Reading mutations in a minibinder against an HxlR-type helix-turn-helix protein

The starting design is a helical minibinder of 93 residues, set against an HTH hxlR-type domain-containing protein from Bacteroidota. All structures and outcomes here are computed by structure prediction, not measured.

Target: MKQVVTKRLPAKKSTSSIPLTQCSVIATLKLFATKWKPCILCYLSKKPLRYNELYRIIPNISRKMLSEHLKEMEADAIIMRRVYDKKLQRVEYSLSPKGISLLPLLEQLQNWGLSNIKNVLSIQEMLAVTMVD

Starting binder: SDEEEELRGYIRSLATVAAKARVSRIKKARGLEGTPFSDEAFERLVQKTAARVFPQATEEIAAKGGLSKEQIRAIVVRIMRSVVKEEAEKAFN

Backbone model:
Amino acid sequence: MKQVVTKRLPAKKSTSSIPLTQCSVIATLKLFATKWKPCILCYLSKKPLRYNELYRIIPNISRKMLSEHLKEMEADAIIMRRVYDKKLQRVEYSLSPKGISLLPLLEQLQNWGLSNIKNVLSIQEMLAVTMVD
Amino acid sequence: SDEEEELRGYIRSLATVAAKARVSRIKKARGLEGTPFSDEAFERLVQKTAARVFPQATEEIAAKGGLSKEQIRAIVVRIMRSVVKEEAEKAFN
Repeated sequence: MKQVVTKRLPAKKSTSSIPLTQCSVIATLKLFATKWKPCILCYLSKKPLRYNELYRIIPNISRKMLSEHLKEMEADAIIMRRVYDKKLQRVEYSLSPKGISLLPLLEQLQNWGLSNIKNVLSIQEMLAVTMVD
Repeated sequence: SDEEEELRGYIRSLATVAAKARVSRIKKARGLEGTPFSDEAFERLVQKTAARVFPQATEEIAAKGGLSKEQIRAIVVRIMRSVVKEEAEKAFN
């Protein structure tokens, strides 16, 4: 008989195998296909934003999750972090040229979603009601 | 009609997203993220806010007729701000 011993094995990530790693679609999706990265890209498409501005406007994101996503996106070179004034510690995030080049892909995904999935909003509509204030 | 159903779906989606965004901002401003009981209370606030916003917005939009999507969104946001202020006052004061 068993008792549940929690321990245990580390969570197994889905690691890419050689064929999946080299799939262009999979590689592209890995840049932004999380719960939060598409939203971050969309907000930054409007203007550069500070960390606390992103934290405030993205619904239900935690500080830990935002920090982790921003680090990953900077490492993938789809956003840039810029320090304007070290004394005031003004730091802004913006889209890189690579990040900007992803926006047409997001628009195509949006168009497919608007046509095939009920009760979804366009990117513009999401921004219009979430960035207010 | 199919057009009326689409409009109601659109208004419902706007009301829901707007309520989620505003309530999340309130929760963060009050430093209440991460507590299980608090997360349930804020989810109820979202649901109550959206449930009040949707019929009020639908009524106003239908009464005015001929509105652009920008005008519809502005109405939804205005009503959402009023409703969430009232519901948050009830829930947390």

The binder's first helix makes most of the contacts. Its Tyr10, Ser13, Leu14 and Val17 gather around target Leu121, while its Ser24, Arg25 and Lys28 meet the target stretch from Tyr55 to Ile61. From the third helix, binder Arg73 and Val77 reach target Glu125 and Val129. Each round mutates the parent, the best binder up to that point.

Round 1. Does the V17I, R25I, K28Y variant bind better or worse than the parent?

Prediction: Far worse. The model cannot place this variant reliably. Ile25 and Tyr28 remove two charged binder side chains that hydrogen-bond to the target backbone, and Ile17 adds bulk beside target Leu121. Any of them could be responsible.

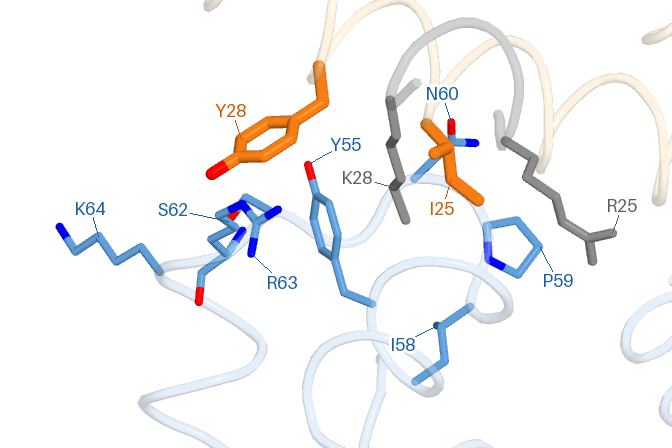
R25I and K28Y overlaid on the parent's pose near target Tyr55, Ile58 and Asn60, with old side chains gray, new ones orange and target residues blue. In every panel, a dashed line is a polar contact in that particular model; a bond that most other predictions lack is treated as absent in the text.

Round 2. What is the net effect of K28G on binding?

Prediction: A large loss. Binder Lys28 lies against target Tyr55 and hydrogen-bonds to the backbone of target Tyr55, Ile58 and Ile61. With glycine, no dependable complex emerges, suggesting that the lysine is an anchor, though glycine may also loosen the helix.

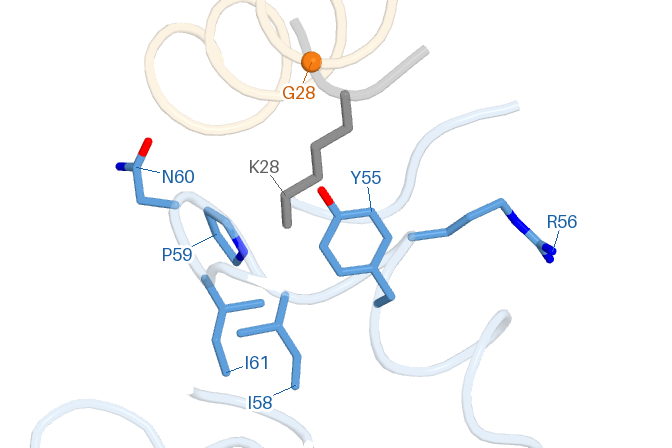
K28G with target Tyr55, Ile58 and Ile61.

Round 3. True or false: K27R with V77F weakens binding.

Prediction: False; binding barely shifts. Binder Arg27 hydrogen-bonds to target Asn60, which the lysine only grazes, and Phe77 extends from target Val129 to Val132. Binder Arg73 loses its close fit against target Glu125, so gains and losses may cancel. The parent stays.

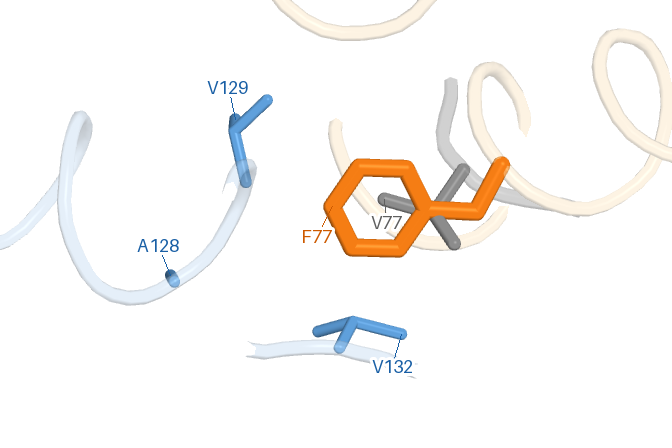
V77F with target Ala128, Val129 and Val132.

Round 4. Will the target be bound less tightly after Y10F?

Prediction: Yes, much less tightly. Binder Tyr10 rests against target Leu121 and Glu125 and hydrogen-bonds to the latter. Phenylalanine lacks the hydroxyl, and the placement becomes uncertain, so this particular parent may depend on that bond.

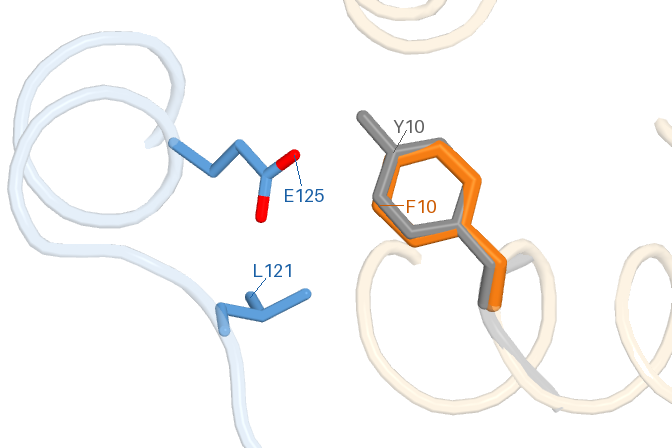
Y10F overlaid on the parent's pose, with target Leu121 and Glu125.

Round 5. Is the L14F, R25A, V77I variant a better or worse binder?

Prediction: Neither; it is about level. Binder Phe14 reaches beyond target Leu121 to Glu125 and Val129, and Ile77 moves to target Gln124 and Glu125. Ala25 gives up all the arginine's contacts, including a salt bridge to target Asp133, so that arginine seems dispensable in this combination. The parent stays.

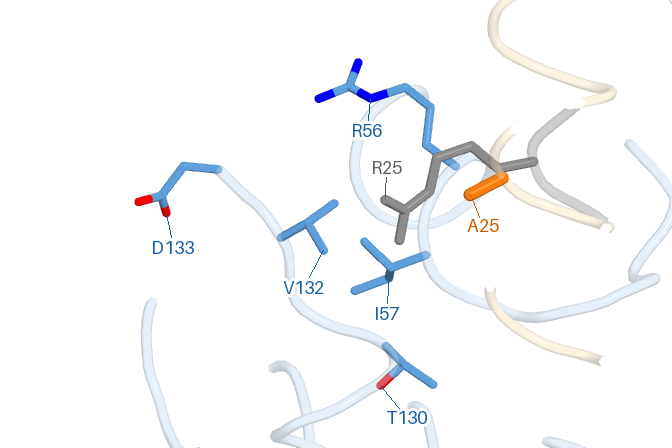
R25A with target Arg56, Thr130 and Asp133.

Round 6. What does S13T do to binding overall?

Prediction: A net gain. Binder Thr13 keeps the contact with target Leu121 but drops serine's hydrogen bond to the backbone of target Asn119. Its extra methyl group may suit the leucine, although the contacts alone do not explain the gain. This variant becomes the parent.

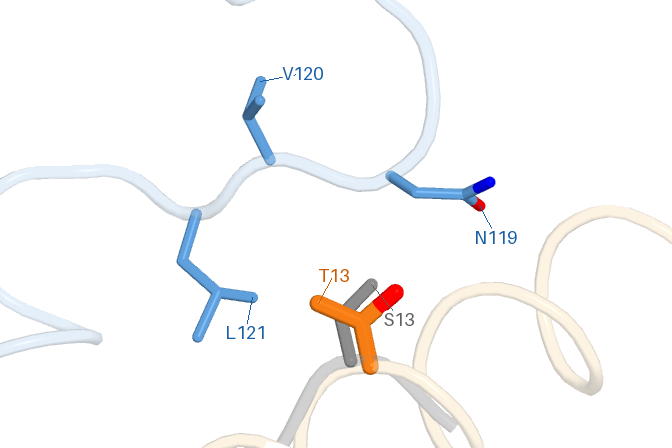
S13T with target Asn119, Val120 and Leu121.

Round 7. True or false: S24N, R25M and K69Y together make a weaker binder.

Prediction: True. Binder Asn24 only brushes target Pro59 and Asn60, losing serine's hydrogen bond to the Asn60 backbone. Met25 cannot replace the arginine's hydrogen bonds, and Tyr69 finds no lasting partner. The lost polar contacts plausibly contribute.

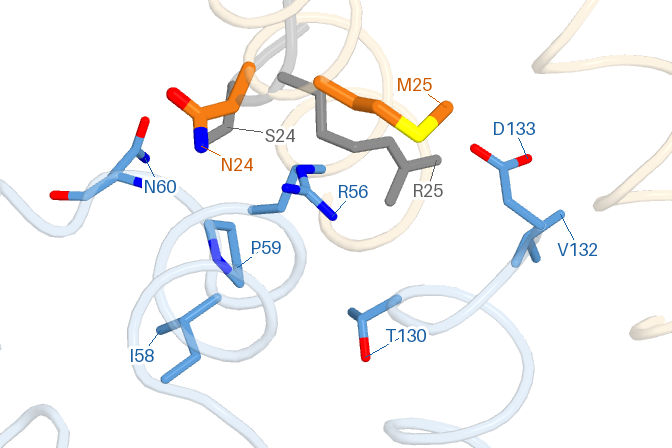
S24N and R25M with target Arg56, Pro59, Asn60 and Thr130.

Round 8. Do L14K, R25M and E33A loosen the hold on the target?

Prediction: Yes, greatly. No reliable arrangement is found. Binder Lys14 would bring a charge beside hydrophobic target Leu121, while Met25 and Ala33 remove hydrogen bonds to the target backbone and target Tyr55, respectively. Their effects cannot be separated.

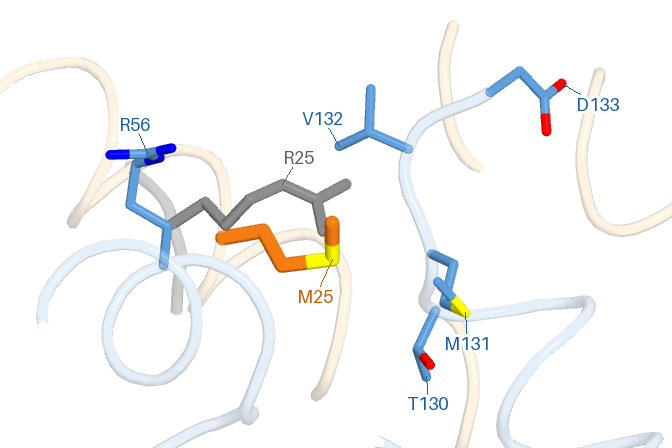
R25M with target Arg56, Thr130 and Val132.

Round 9. Does the T13S, K20G, E70K variant bind better or worse?

Prediction: Worse. Binder Ser13 regains its bond to the backbone of target Asn119, but Gly20 loses a faint contact with target Pro59. Lys70 stays off the interface, yet binder Arg73 loses its salt bridge to target Glu125. The result fits a preference for threonine without isolating it.

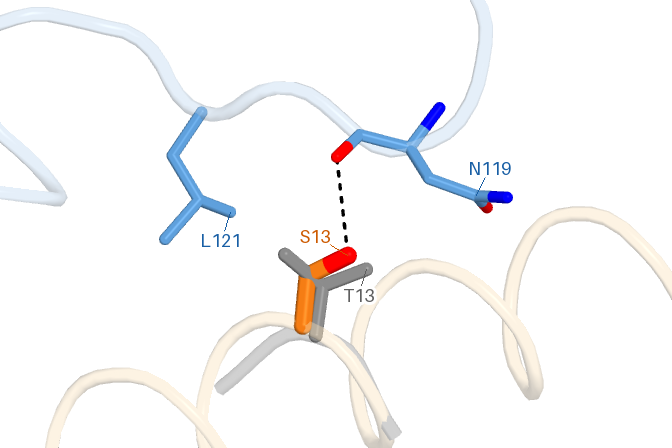
T13S with target Asn119 and Leu121.

Round 10. What is the net effect of A21E?

Prediction: A large loss in binding. Binder Ala21 sits against target Thr130. Glutamate also reaches target Pro59, while binder Arg25 loses its bond to the backbone of target Val132. A long, charged side chain probably fits poorly in this space.

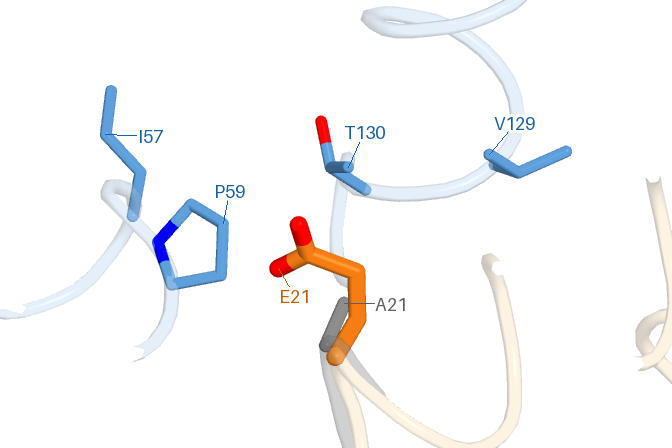
A21E with target Pro59, Val129 and Thr130.

Round 11. True or false: L14S with S24E weakens binding.

Prediction: True, by a wide margin. Binder Ser14 scarcely reaches target Leu121, which the leucine covers. Glu24 touches target Asn60 but loses serine's bond to its backbone and the contact with target Pro59. Both sites probably suffer.

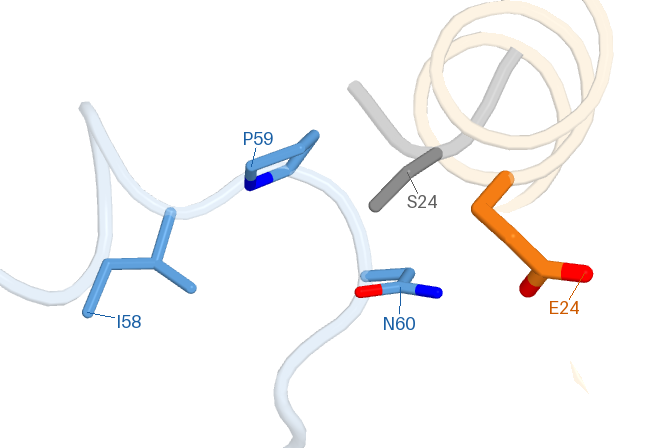
S24E with target Ile58, Pro59 and Asn60.

Round 12. Will the target be held less tightly after T13K and V17A?

Prediction: Yes, far less. The complex is no longer modelled with confidence. Binder Lys13 would put a charge near target Leu121, and Ala17 shortens a side chain that meets target Leu121, Met126 and Val129. Either could disrupt this hydrophobic patch.

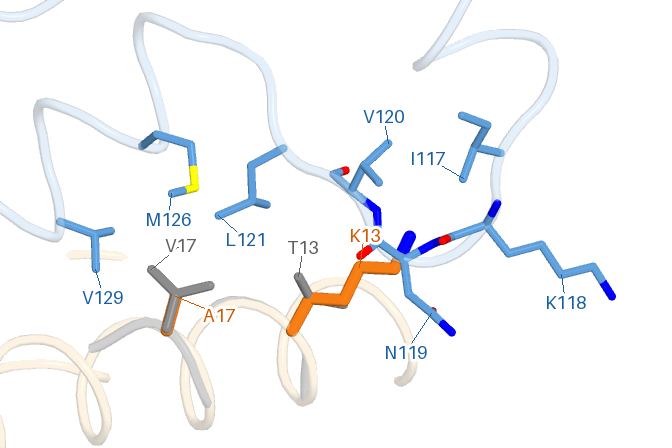
T13K and V17A overlaid on the parent's pose, with target Leu121, Met126 and Val129.

Round 13. Is binding better or worse with Y10N and R73H?

Prediction: Far worse. The binder's position becomes doubtful. In the parent, both residues engage target Glu125. Asparagine lacks the tyrosine's ring, and histidine, shorter and mostly uncharged, is unlikely to keep the arginine's salt bridge.

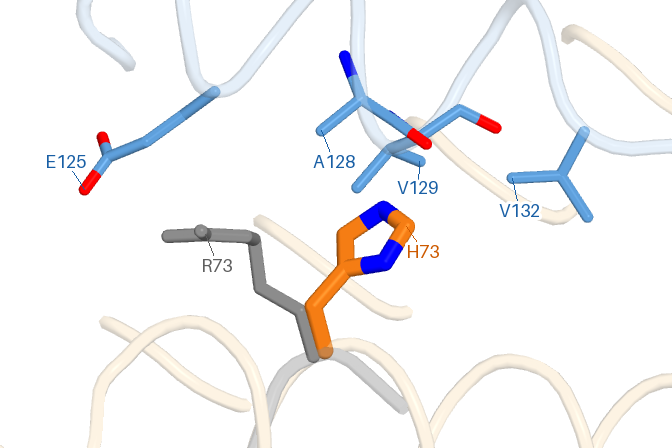
R73H overlaid on the parent's pose, with target Glu125 and Val129.

Round 14. What is the combined effect of V17I, R22A and V77F?

Prediction: A net loss in binding. The binder shifts on the target. Its Ile17 keeps target Leu121 and Met126 but loses Val129, Ala22 forfeits a bond to the backbone of target Asp133, and Phe77 leaves target Val132. The larger hydrophobic side chains bring no closer fit here.

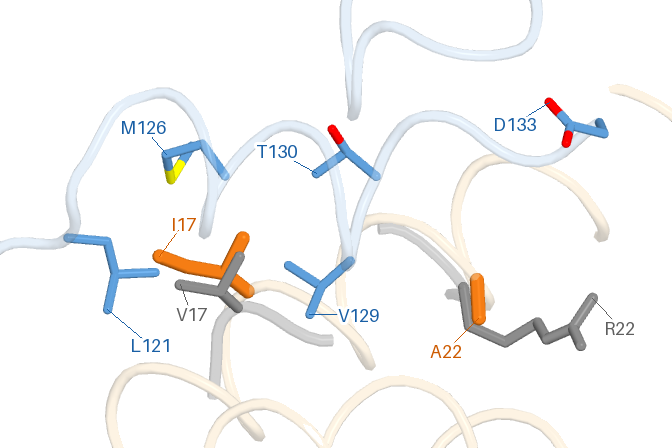
V17I and R22A with target Leu121, Met126, Val129 and Asp133.

Round 15. True or false: E3D, R25Q and R81L make a weaker binder.

Prediction: False; it becomes stronger. Binder Gln25 keeps the bond to the backbone of target Thr130 without holding a positive charge near target Arg56. Leu81 trades a backbone bond at target Asp133 for contact with target Val129, which binder Leu14 and Ala18 now also touch. Asp3 lies off the interface. Less repulsion and more hydrophobic contact may both help, and all three mutations enter the parent.

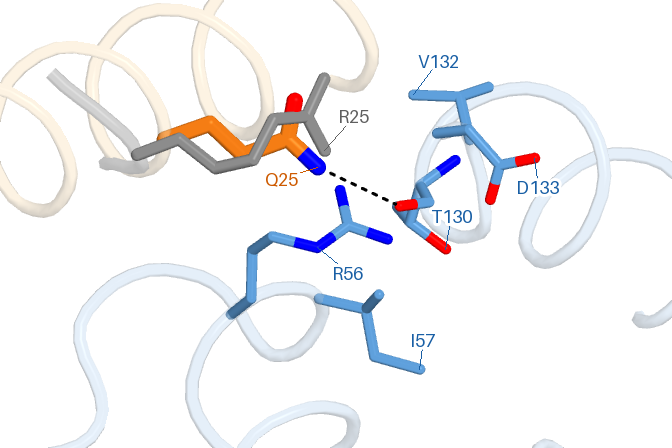
R25Q with target Arg56, Thr130 and Val132.

Round 16. Will the target be bound less tightly after Y10F and A50S?

Prediction: No, more tightly. Binder Phe10 loses the hydrogen bond to target Glu125 but lies against both it and target Leu121, whereas this parent's tyrosine meets only the glutamate. Ser50, on the binder's second helix, has no regular target partner. The contrast with round 4 may reflect the changed parent or Ser50. Both mutations carry forward.

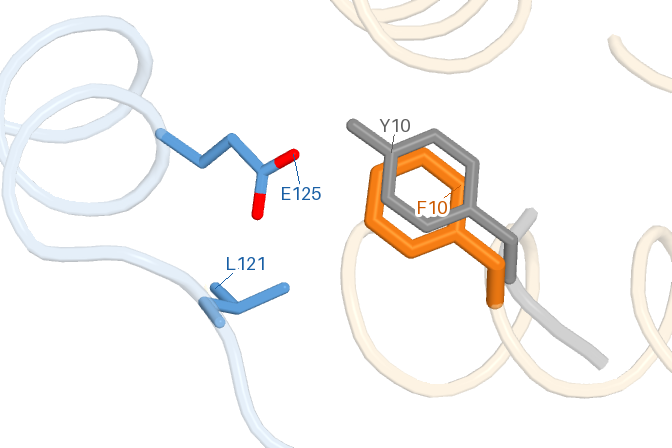
Y10F with target Leu121 and Glu125.

Round 17. Does the A18N, A21E, R73Y variant bind better or worse?

Prediction: Far worse. The model finds no trustworthy placement. Larger polar side chains replace binder alanines facing target Val129 and Thr130, and Tyr73 cannot form a salt bridge with target Glu125. A21E is costly alone in round 10, so the other two remain hard to judge.

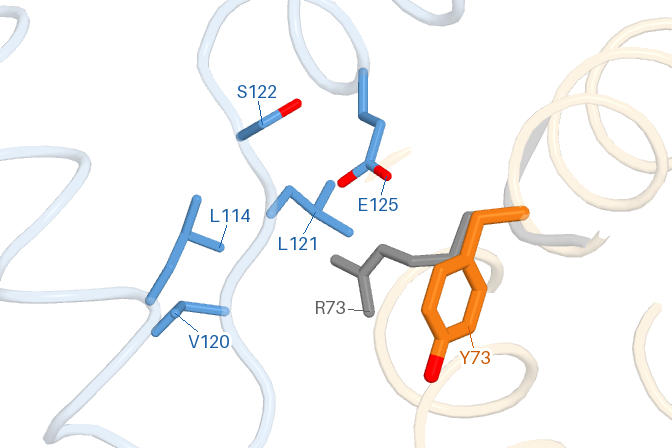
R73Y overlaid on the parent's pose, with target Val120 and Glu125.

Round 18. What is the net effect of V17N?

Prediction: A loss in binding. Binder Asn17 still touches target Leu121 and adds Met126, but a polar amide is probably ill suited to these hydrophobic neighbors. Binder Arg22 and Gln25 also lose contact with target Val132 and Arg56, respectively.

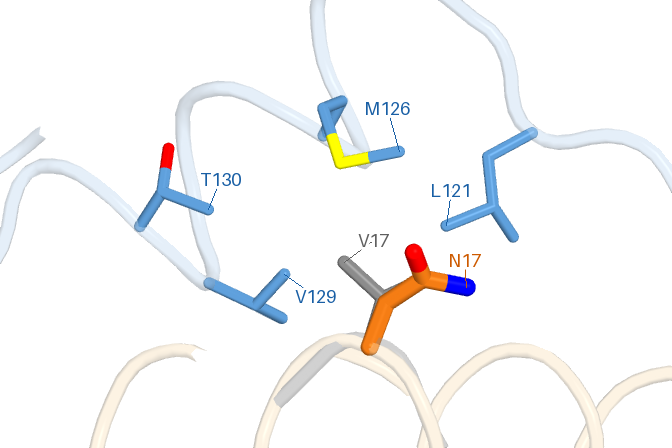
V17N with target Leu121, Met126 and Val129.

The best design is the round 16 variant, carrying E3D, Y10F, S13T, R25Q, A50S and R81L. Its interface is modelled confidently, and it is predicted to bind far better than the start.

Final binder: SDDEEELRGFIRTLATVAAKARVSQIKKARGLEGTPFSDEAFERLVQKTSARVFPQATEEIAAKGGLSKEQIRAIVVRIMLSVVKEEAEKAFN

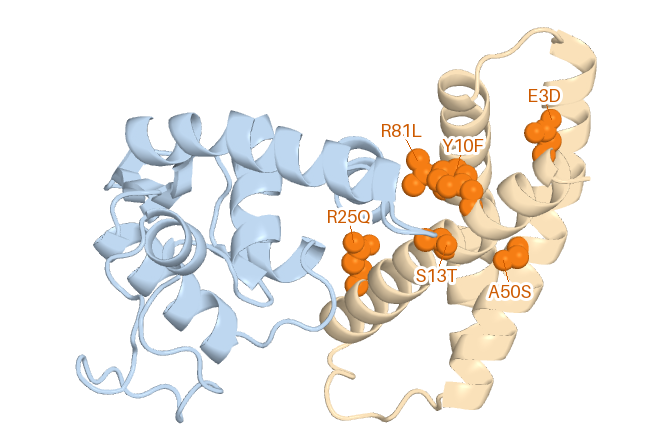
The final complex, with the target pale blue, the binder pale orange and side chains that differ from the start as orange spheres.

The predictions favor a largely hydrophobic cover over target Leu121 and Val129, supplied by binder Phe10, Thr13, Leu14, Val17, Ala18 and Leu81. Phenylalanine at binder position 10 works only in the later setting. Small residues appear to suit binder positions 21 and 24: alanine against target Thr130, and serine bonding to the backbone of target Asn60.

Around that patch, the favored design uses binder Lys28 to grip the target backbone at Tyr55 and Ile58, Arg73 to pair with target Glu125, and neutral Gln25 beside target Arg56. The predictions argue most directly against stripping the side chain from binder position 28, putting glutamate at 21 or placing asparagine at 17, and more tentatively against charged residues at 13 and 14.